The target is a DUF4325 domain-containing protein from Pseudomonadota.

Target sequence: MSNKVICIAKNYSDTPAGRYYSDGSFSGERFREEFLYPALKDNEHVEINLDGTLGLGSSFLEEAFGGLIREKGMCLDDIKMKLEIISQRAVYKNRIWEYLEEAQLEKDR

Starting nanobody, numbered sequentially rather than by an antibody scheme: QLQLVESGGGLVQAGGSMRLSCAASRNIADLLNGWHRQAPGKQRELVAKIYADKELYADSVKGRFTISRDNTKNTVYLQMNSLKVEDTAVYYCAAIDFVENKKYWGQGTQVTVSS

In silico complex, binder last:
Amino acid sequence: MSNKVICIAKNYSDTPAGRYYSDGSFSGERFREEFLYPALKDNEHVEINLDGTLGLGSSFLEEAFGGLIREKGMCLDDIKMKLEIISQRAVYKNRIWEYLEEAQLEKDR
Amino acid sequence: QLQLVESGGGLVQAGGSMRLSCAASRNIADLLNGWHRQAPGKQRELVAKIYADKELYADSVKGRFTISRDNTKNTVYLQMNSLKVEDTAVYYCAAIDFVENKKYWGQGTQVTVSS
């Protein structure tokens, strides 16, 4: 079993923002494509630590995490099996899982 | 609010078998359940997890350990066969509730494998 830990604040940005590559250097799309999805593809367990960021916007979180299903074709059950979100702020964890649930429901239509 | 209580640990000779149980205080069907272990001086490591119809095992225990659960008894099991001295650790039951987005831990049960 391989395990990967990514701390957004340390390994990416403490001020991630924006949805797409065109929105800036530390967007949700870039995080998904260059960090999150490769980790999930190459490892059996991935922890994403959100602590230390100065804020996490809905566009960033929805594109990074919801995009796993919408853009990369993963299914929610596989993501639940592999992904753990570490955060002292429950609102961010709740929002991420809501985006993933919504993306799966849309995929199943 | 989920309570997890492990049982079944103890002393066993190398090559032997042992079954750990984890009783949950409520229904576990929608939870991700797992077993972790922590050997003296080491960090806690994932041993096995089960969610829906999928199971995953650490490489060090593949083929020897089996995770299972009985949803009617709200109980998760870890069947440990062909035990080795290096399996000696405190074993912890864990569960993730995706509605609450919270991880729960049991108190741990000691497994000691002697040669």
């Amino acid at each position: 079993m391989s395990n990967k830990v990514i701390c957004i604040a340390k390994n990416y940005s403490d001020t991630p923002a924006g949805r797409y590559y065109s929105d800036g250097s530390f967007s949700g799309e870039r995080f998904r494509e260059e960090f999150l999805y490769p980790a999930l593809k190459d490892n059996e367990h991935v922890e994403i630590n959100l602590d230390g960021t100065l804020g996490l916007g809905s566009s960033f979180l929805e594109e990074a995490f919801g995009g796993l299903i919408r853009e990369k074709g993963m299914c929610l059950d596989d993501i639940k099996m592999k992904l753990e979100i570490i955060s002292q702020r429950a609102v961010y964890k709740n929002r991420i899982w809501e985006y993933l649930e919504e993306a799966q429901l849309e995929k199943d239509r | 609010q989920l309570q997890l209580v492990e049982s079944g640990g103890g002393l066993v000779q190398a090559g032997g078998s042992m079954r750990l149980s984890c009783a949950a205080s409520r229904n576990i069907a929608d939870l991700l359940n797992g077993w972790h272990r922590q050997a003296p001086g080491k960090q806690r490591e994932l041993v096995a997890k089960i969610y829906a119809d999928k199971e995953l095992y650490a490489d060090s225990v593949k083929g020897r350990f089996t995770i299972s659960r009985d949803n009617t008894k709200n109980t998760v099991y870890l069947q440990m066969n062909s035990l080795k001295v290096e399996d000696t650790a405190v074993y912890y039951c864990a569960a993730i509730d995706f509605v609450e987005n919270k991880k729960y831990w049991g108190q741990g049960t000691q497994v000691t494998v002697s040669s």

All structures and binding effects described here are computed predictions, not laboratory measurements.

The first trial is Y51→P, in CDR2 of the binder, where the tyrosine lies against the target's D77 and K80 and hydrogen-bonds to K80. Relative to the starting design, Y51→P makes the predicted interaction much weaker. The variant cannot be placed reliably on the target. Losing the aromatic ring is a likely cause, and proline may also distort the backbone.

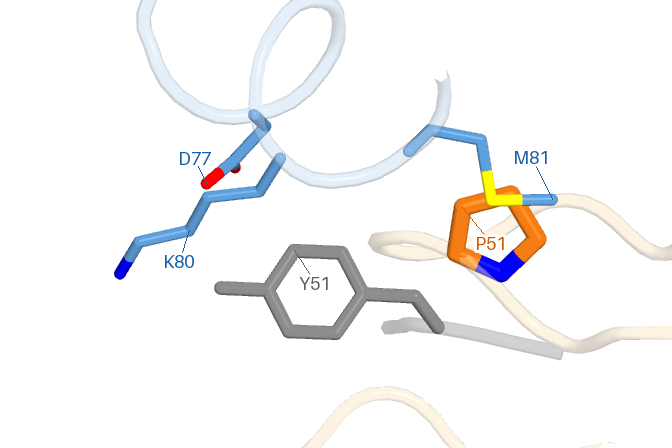
Y51→P laid onto the earlier pose, with the old side chain gray, the new one orange and target residues D77, K80 and M81 blue. These views use one predicted model apiece and draw its polar contacts as dashes; the description keeps to bonds found in a majority of the models.

A52→K changes the neighboring alanine, which has no consistent contact with the target. When it is introduced, predicted binding improves, and this variant becomes the running best. The lysine rests against the target's D77 and forms a salt bridge with it, probably adding an attraction where alanine offers none.

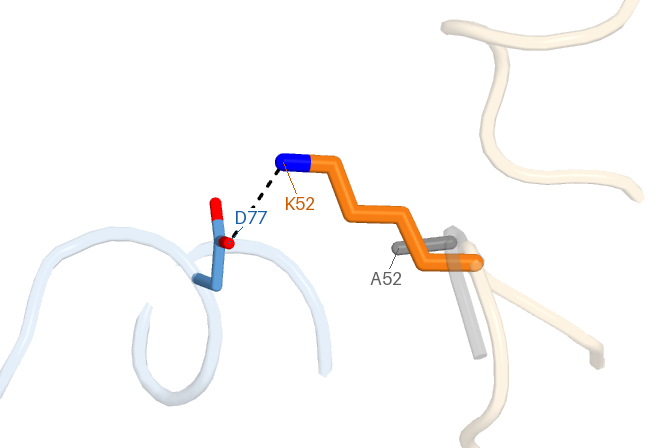
A52→K beside target residue D77.

Y51→Q puts an amide in place of the ring that covers the target's D77 and K80. Modelled binding is far worse than that of the running best. Glutamine touches target K80 and M81 but leaves D77, and binder K54 loses M81. Target E44 gains a salt bridge with binder K62 but also a like-charged neighbor in binder D59. The interface appears to shift without the ring.

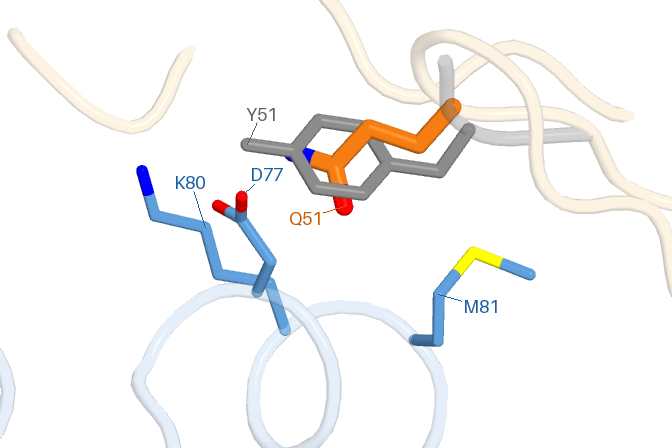
Y51→Q with target residues D77, K80 and M81.

Y51→E replaces the same tyrosine with an acid, next to target D77 and K80. Predicted affinity stands far below that of the running best, and no dependable binding pose emerges. The ring is again missing, and repulsion from D77 may compound the loss.

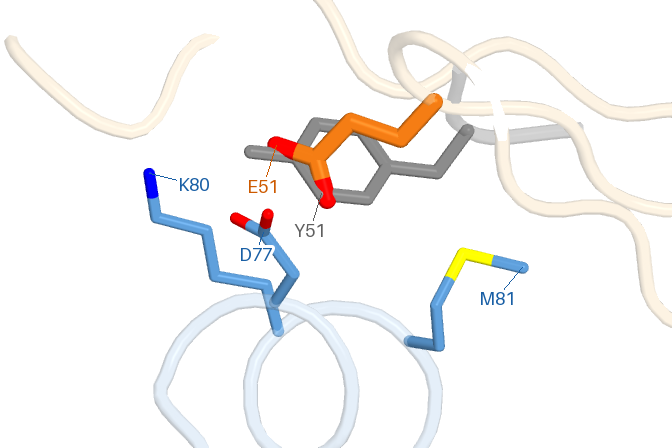
Y51→E with target residues D77, K80 and M81.

In CDR3, N101→W replaces an asparagine that hydrogen-bonds to the target's N94 and leans on its W97. For this variant, we'd expect binding to be weaker than the running best's. The tryptophan touches W97 and its backbone bonds to target K93, but the N94 bond is gone and binder F98 loses contact with W97. Extra bulk seems a poor trade for that polar fit.

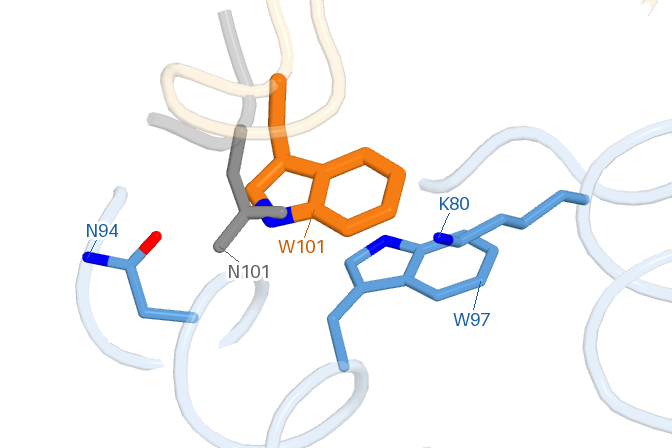
N101→W with target residues K80, N94 and W97.

L32→Y enlarges a CDR1 leucine that sits against the target's M81. The resulting interface is predicted to bind much worse. Tyrosine only grazes target H45, K80 and M81, which suggests that its long, rigid side chain cannot reproduce leucine's close hydrophobic fit with the methionine.

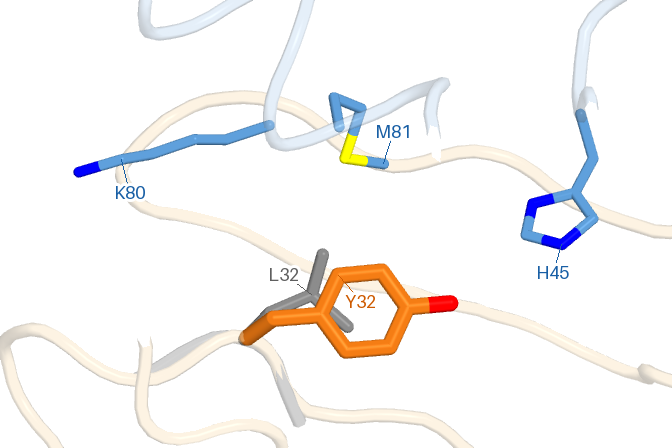
L32→Y with target residues H45, K80 and M81.

N101→D keeps the size of the asparagine that contacts target N94 and W97 but adds a negative charge. Relative to the running best, it makes the computed interaction much weaker. Aspartate forms a salt bridge with target K93 and gives up both earlier partners. New contacts from binder Y51 to target K80 and binder K54 to target D77 do not compensate. Both substitutions at 101 lose the N94 bond, so the neutral amide probably matters.

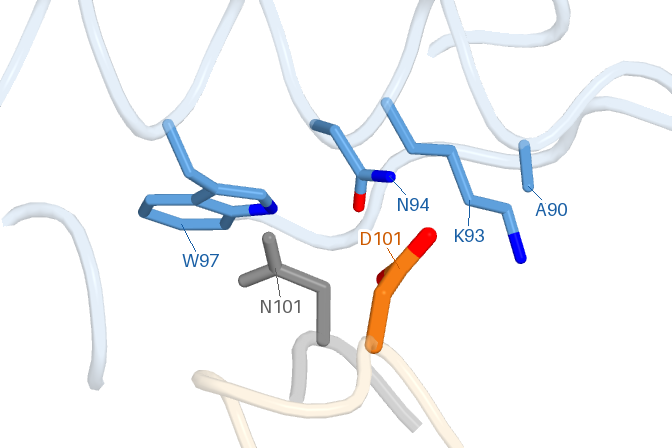
N101→D with target residues A90, K93, N94 and W97.

K103→R alters a CDR3 lysine that forms a salt bridge with the target's E84. When it enters the running best, predicted binding weakens. Arginine keeps the bridge, while binder Y51 gains a hydrogen bond to target K80 and binder K54 meets target D77. These contacts do not explain the decline.

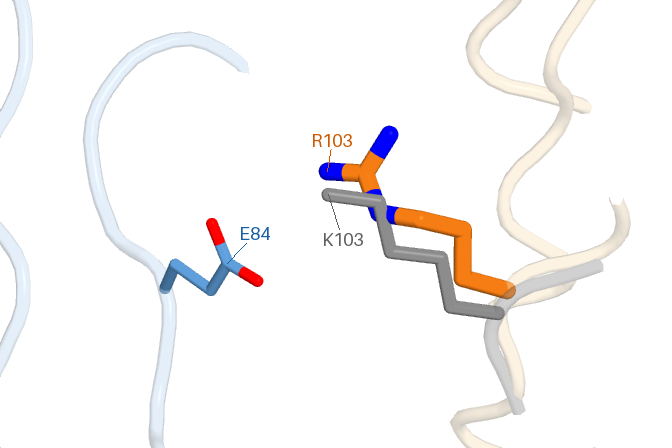
K103→R beside target residue E84.

F98→Y adds a hydroxyl to the CDR3 ring that rests on the target's K80 and W97. Modelled binding is worse than that of the running best. Tyrosine retains both contacts and adds a hydrogen bond to the K80 backbone, so no lost contact accounts for the result. Stripping water from the hydroxyl may cost more than the bond returns.

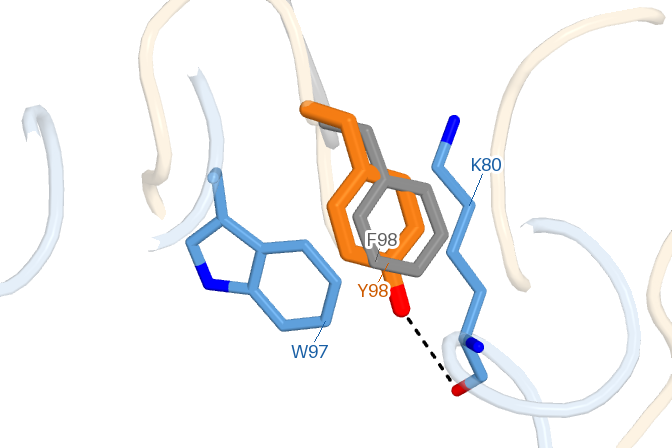
F98→Y with target residues K80 and W97.

K54→M removes the charge from a CDR2 residue that pairs with the target's D78 and lies along its M81. Predicted affinity stands above that of the running best, and the substitution is carried forward with A52→K. Methionine gives up the salt bridge and settles against target D77 and M81. A flexible nonpolar chain plausibly suits this helical surface better than a charged one.

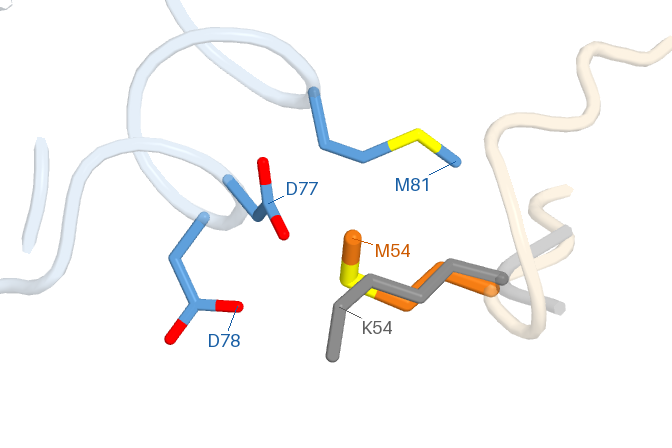
K54→M with target residues D77, D78 and M81.

Y51→F takes the hydroxyl off a tyrosine that now hydrogen-bonds to target D77 while covering D77 and K80. We'd expect binding on par with the running best's, and tyrosine stays. Phenylalanine covers both residues without the bond, and binder L56 trades target M81 for M1. Set beside proline, glutamine and glutamate, this points to the ring as the important feature.

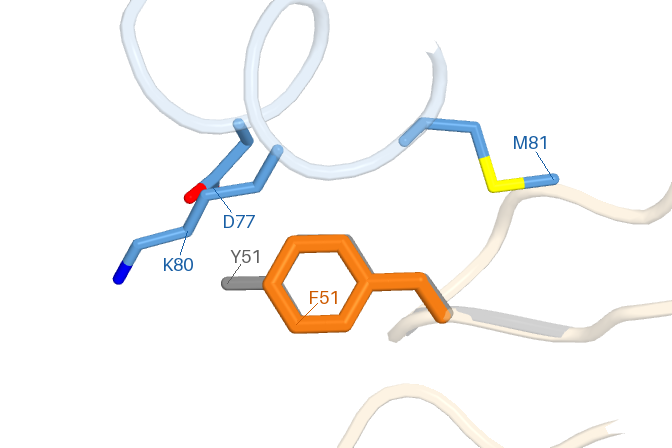
Y51→F with target residues D77, K80 and M81.

F98→E swaps the ring on target K80 and W97 for a carboxylate. The interface is predicted to bind far worse. Glutamate only brushes W97, binder N101 loses W97, and the bridge from binder K103 to target E84 breaks. Binder L56 also leaves target M81, although binder M54 and K62 pick up target D78 and E44, respectively. The phenylalanine likely holds CDR3 against the target.

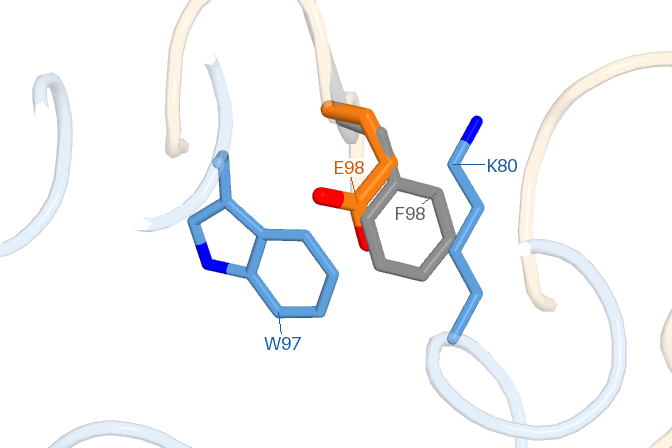
F98→E with target residues K80 and W97.

K52→A restores the starting alanine in place of the lysine paired with target D77. Relative to the running best, it makes the predicted interaction weaker. Alanine again makes no lasting contact, supporting the view that the lysine's reach to D77 still counts with methionine at binder position 54.

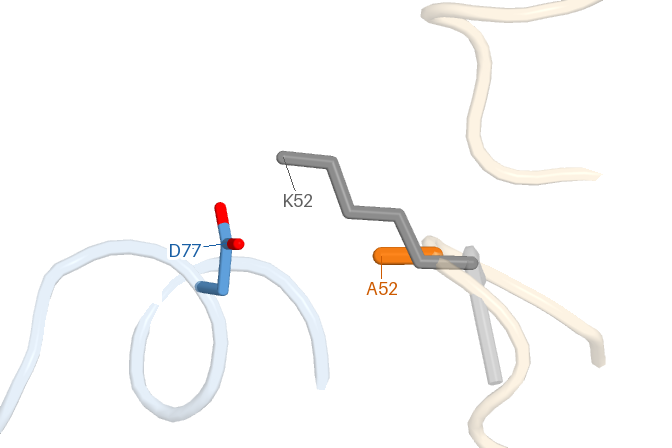
K52→A beside target residue D77.

K52→Y exchanges the same salt-bridging lysine for an aromatic residue. With this substitution, computed binding is weakened. Tyrosine finds no stable partner, and binder Y51 loses its hydrogen bond to target D77. Size alone apparently cannot stand in for positive charge.

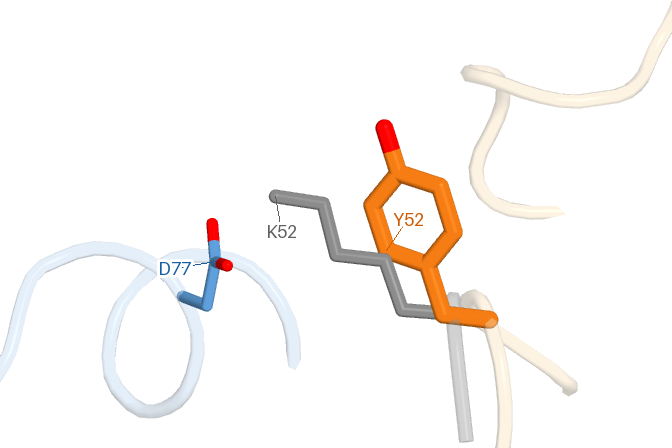
K52→Y beside target residue D77.

K52→N offers target D77 a neutral amide in place of its lysine partner. Predicted binding is worse than that of the running best. Asparagine does hydrogen-bond to D77, but this seems to be worth less than lysine's combination of charge pairing and side-chain packing.

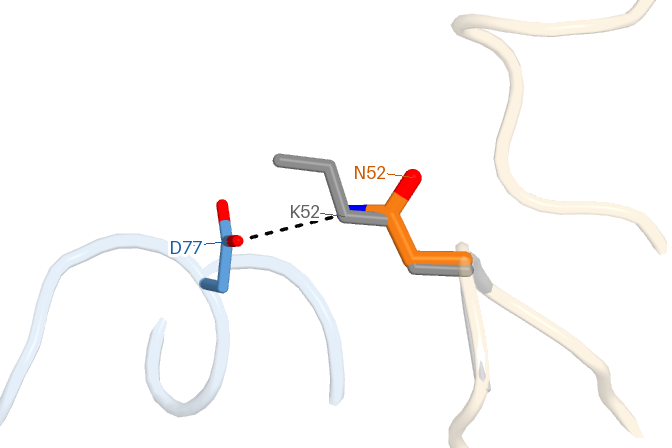
K52→N beside target residue D77.

L56→A shortens a CDR2 leucine that touches the target's E44 and M81. Predicted affinity stands far above that of the running best, and the substitution is kept. Alanine contacts target M1, and binder Y57 gains a backbone-to-backbone hydrogen bond with that residue. Binder L46 also reaches target H45, and binder Y51 reaches M81. Removing bulk probably lets the surrounding surfaces close together.

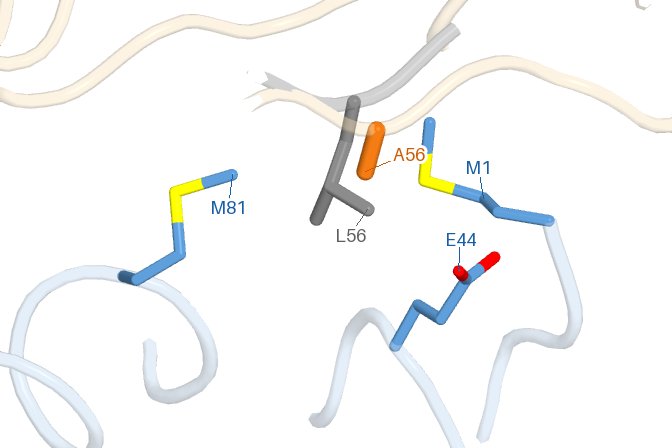
L56→A with target residues M1, E44 and M81.

The best design overall is A52→K + K54→M + L56→A. It has a confidently modelled interface and is predicted to bind far better than the starting design.

Final sequence: QLQLVESGGGLVQAGGSMRLSCAASRNIADLLNGWHRQAPGKQRELVAKIYKDMEAYADSVKGRFTISRDNTKNTVYLQMNSLKVEDTAVYYCAAIDFVENKKYWGQGTQVTVSS

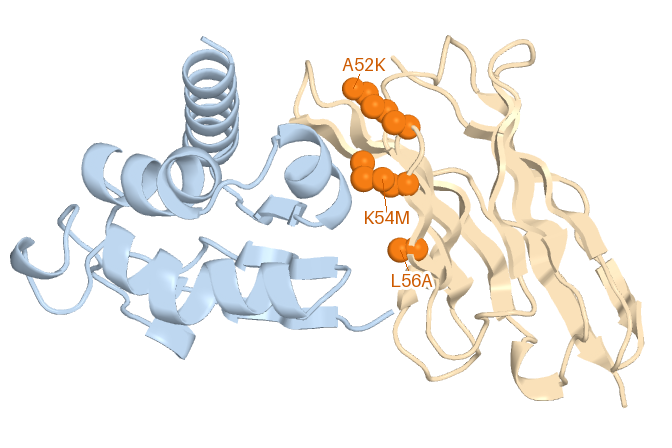
The whole final complex, with the target pale blue, the binder pale orange and the side chains changed by A52→K + K54→M + L56→A as orange spheres.

The predictions favor a binder that covers the target's helical patch of D77, K80 and M81. That calls for an aromatic ring at binder position 51, either tyrosine or phenylalanine, with lysine at 52 to pair with D77, and methionine at 54 and leucine at 32 against M81. In CDR3, they favor phenylalanine at 98 against target K80 and W97, asparagine at 101 for target N94, and lysine at 103 for target E84. A small side chain at 56 appears to let the binder's backbone meet target M1. Binder L46, K49, D59 and K62 also engage the region around target M1, E44 and H45, though no trial varies them.

The largest predicted losses come from removing the ring at 51 or 98, putting tyrosine at 32, or placing an acid at 101. The predictions also argue against bulk at 56 or 101, an uncharged residue at 52, and even the conservative F98→Y and K103→R. An added hydrogen bond or salt bridge is no assurance of better modelled binding here, so each substitution is best judged together with its effect on neighboring contacts.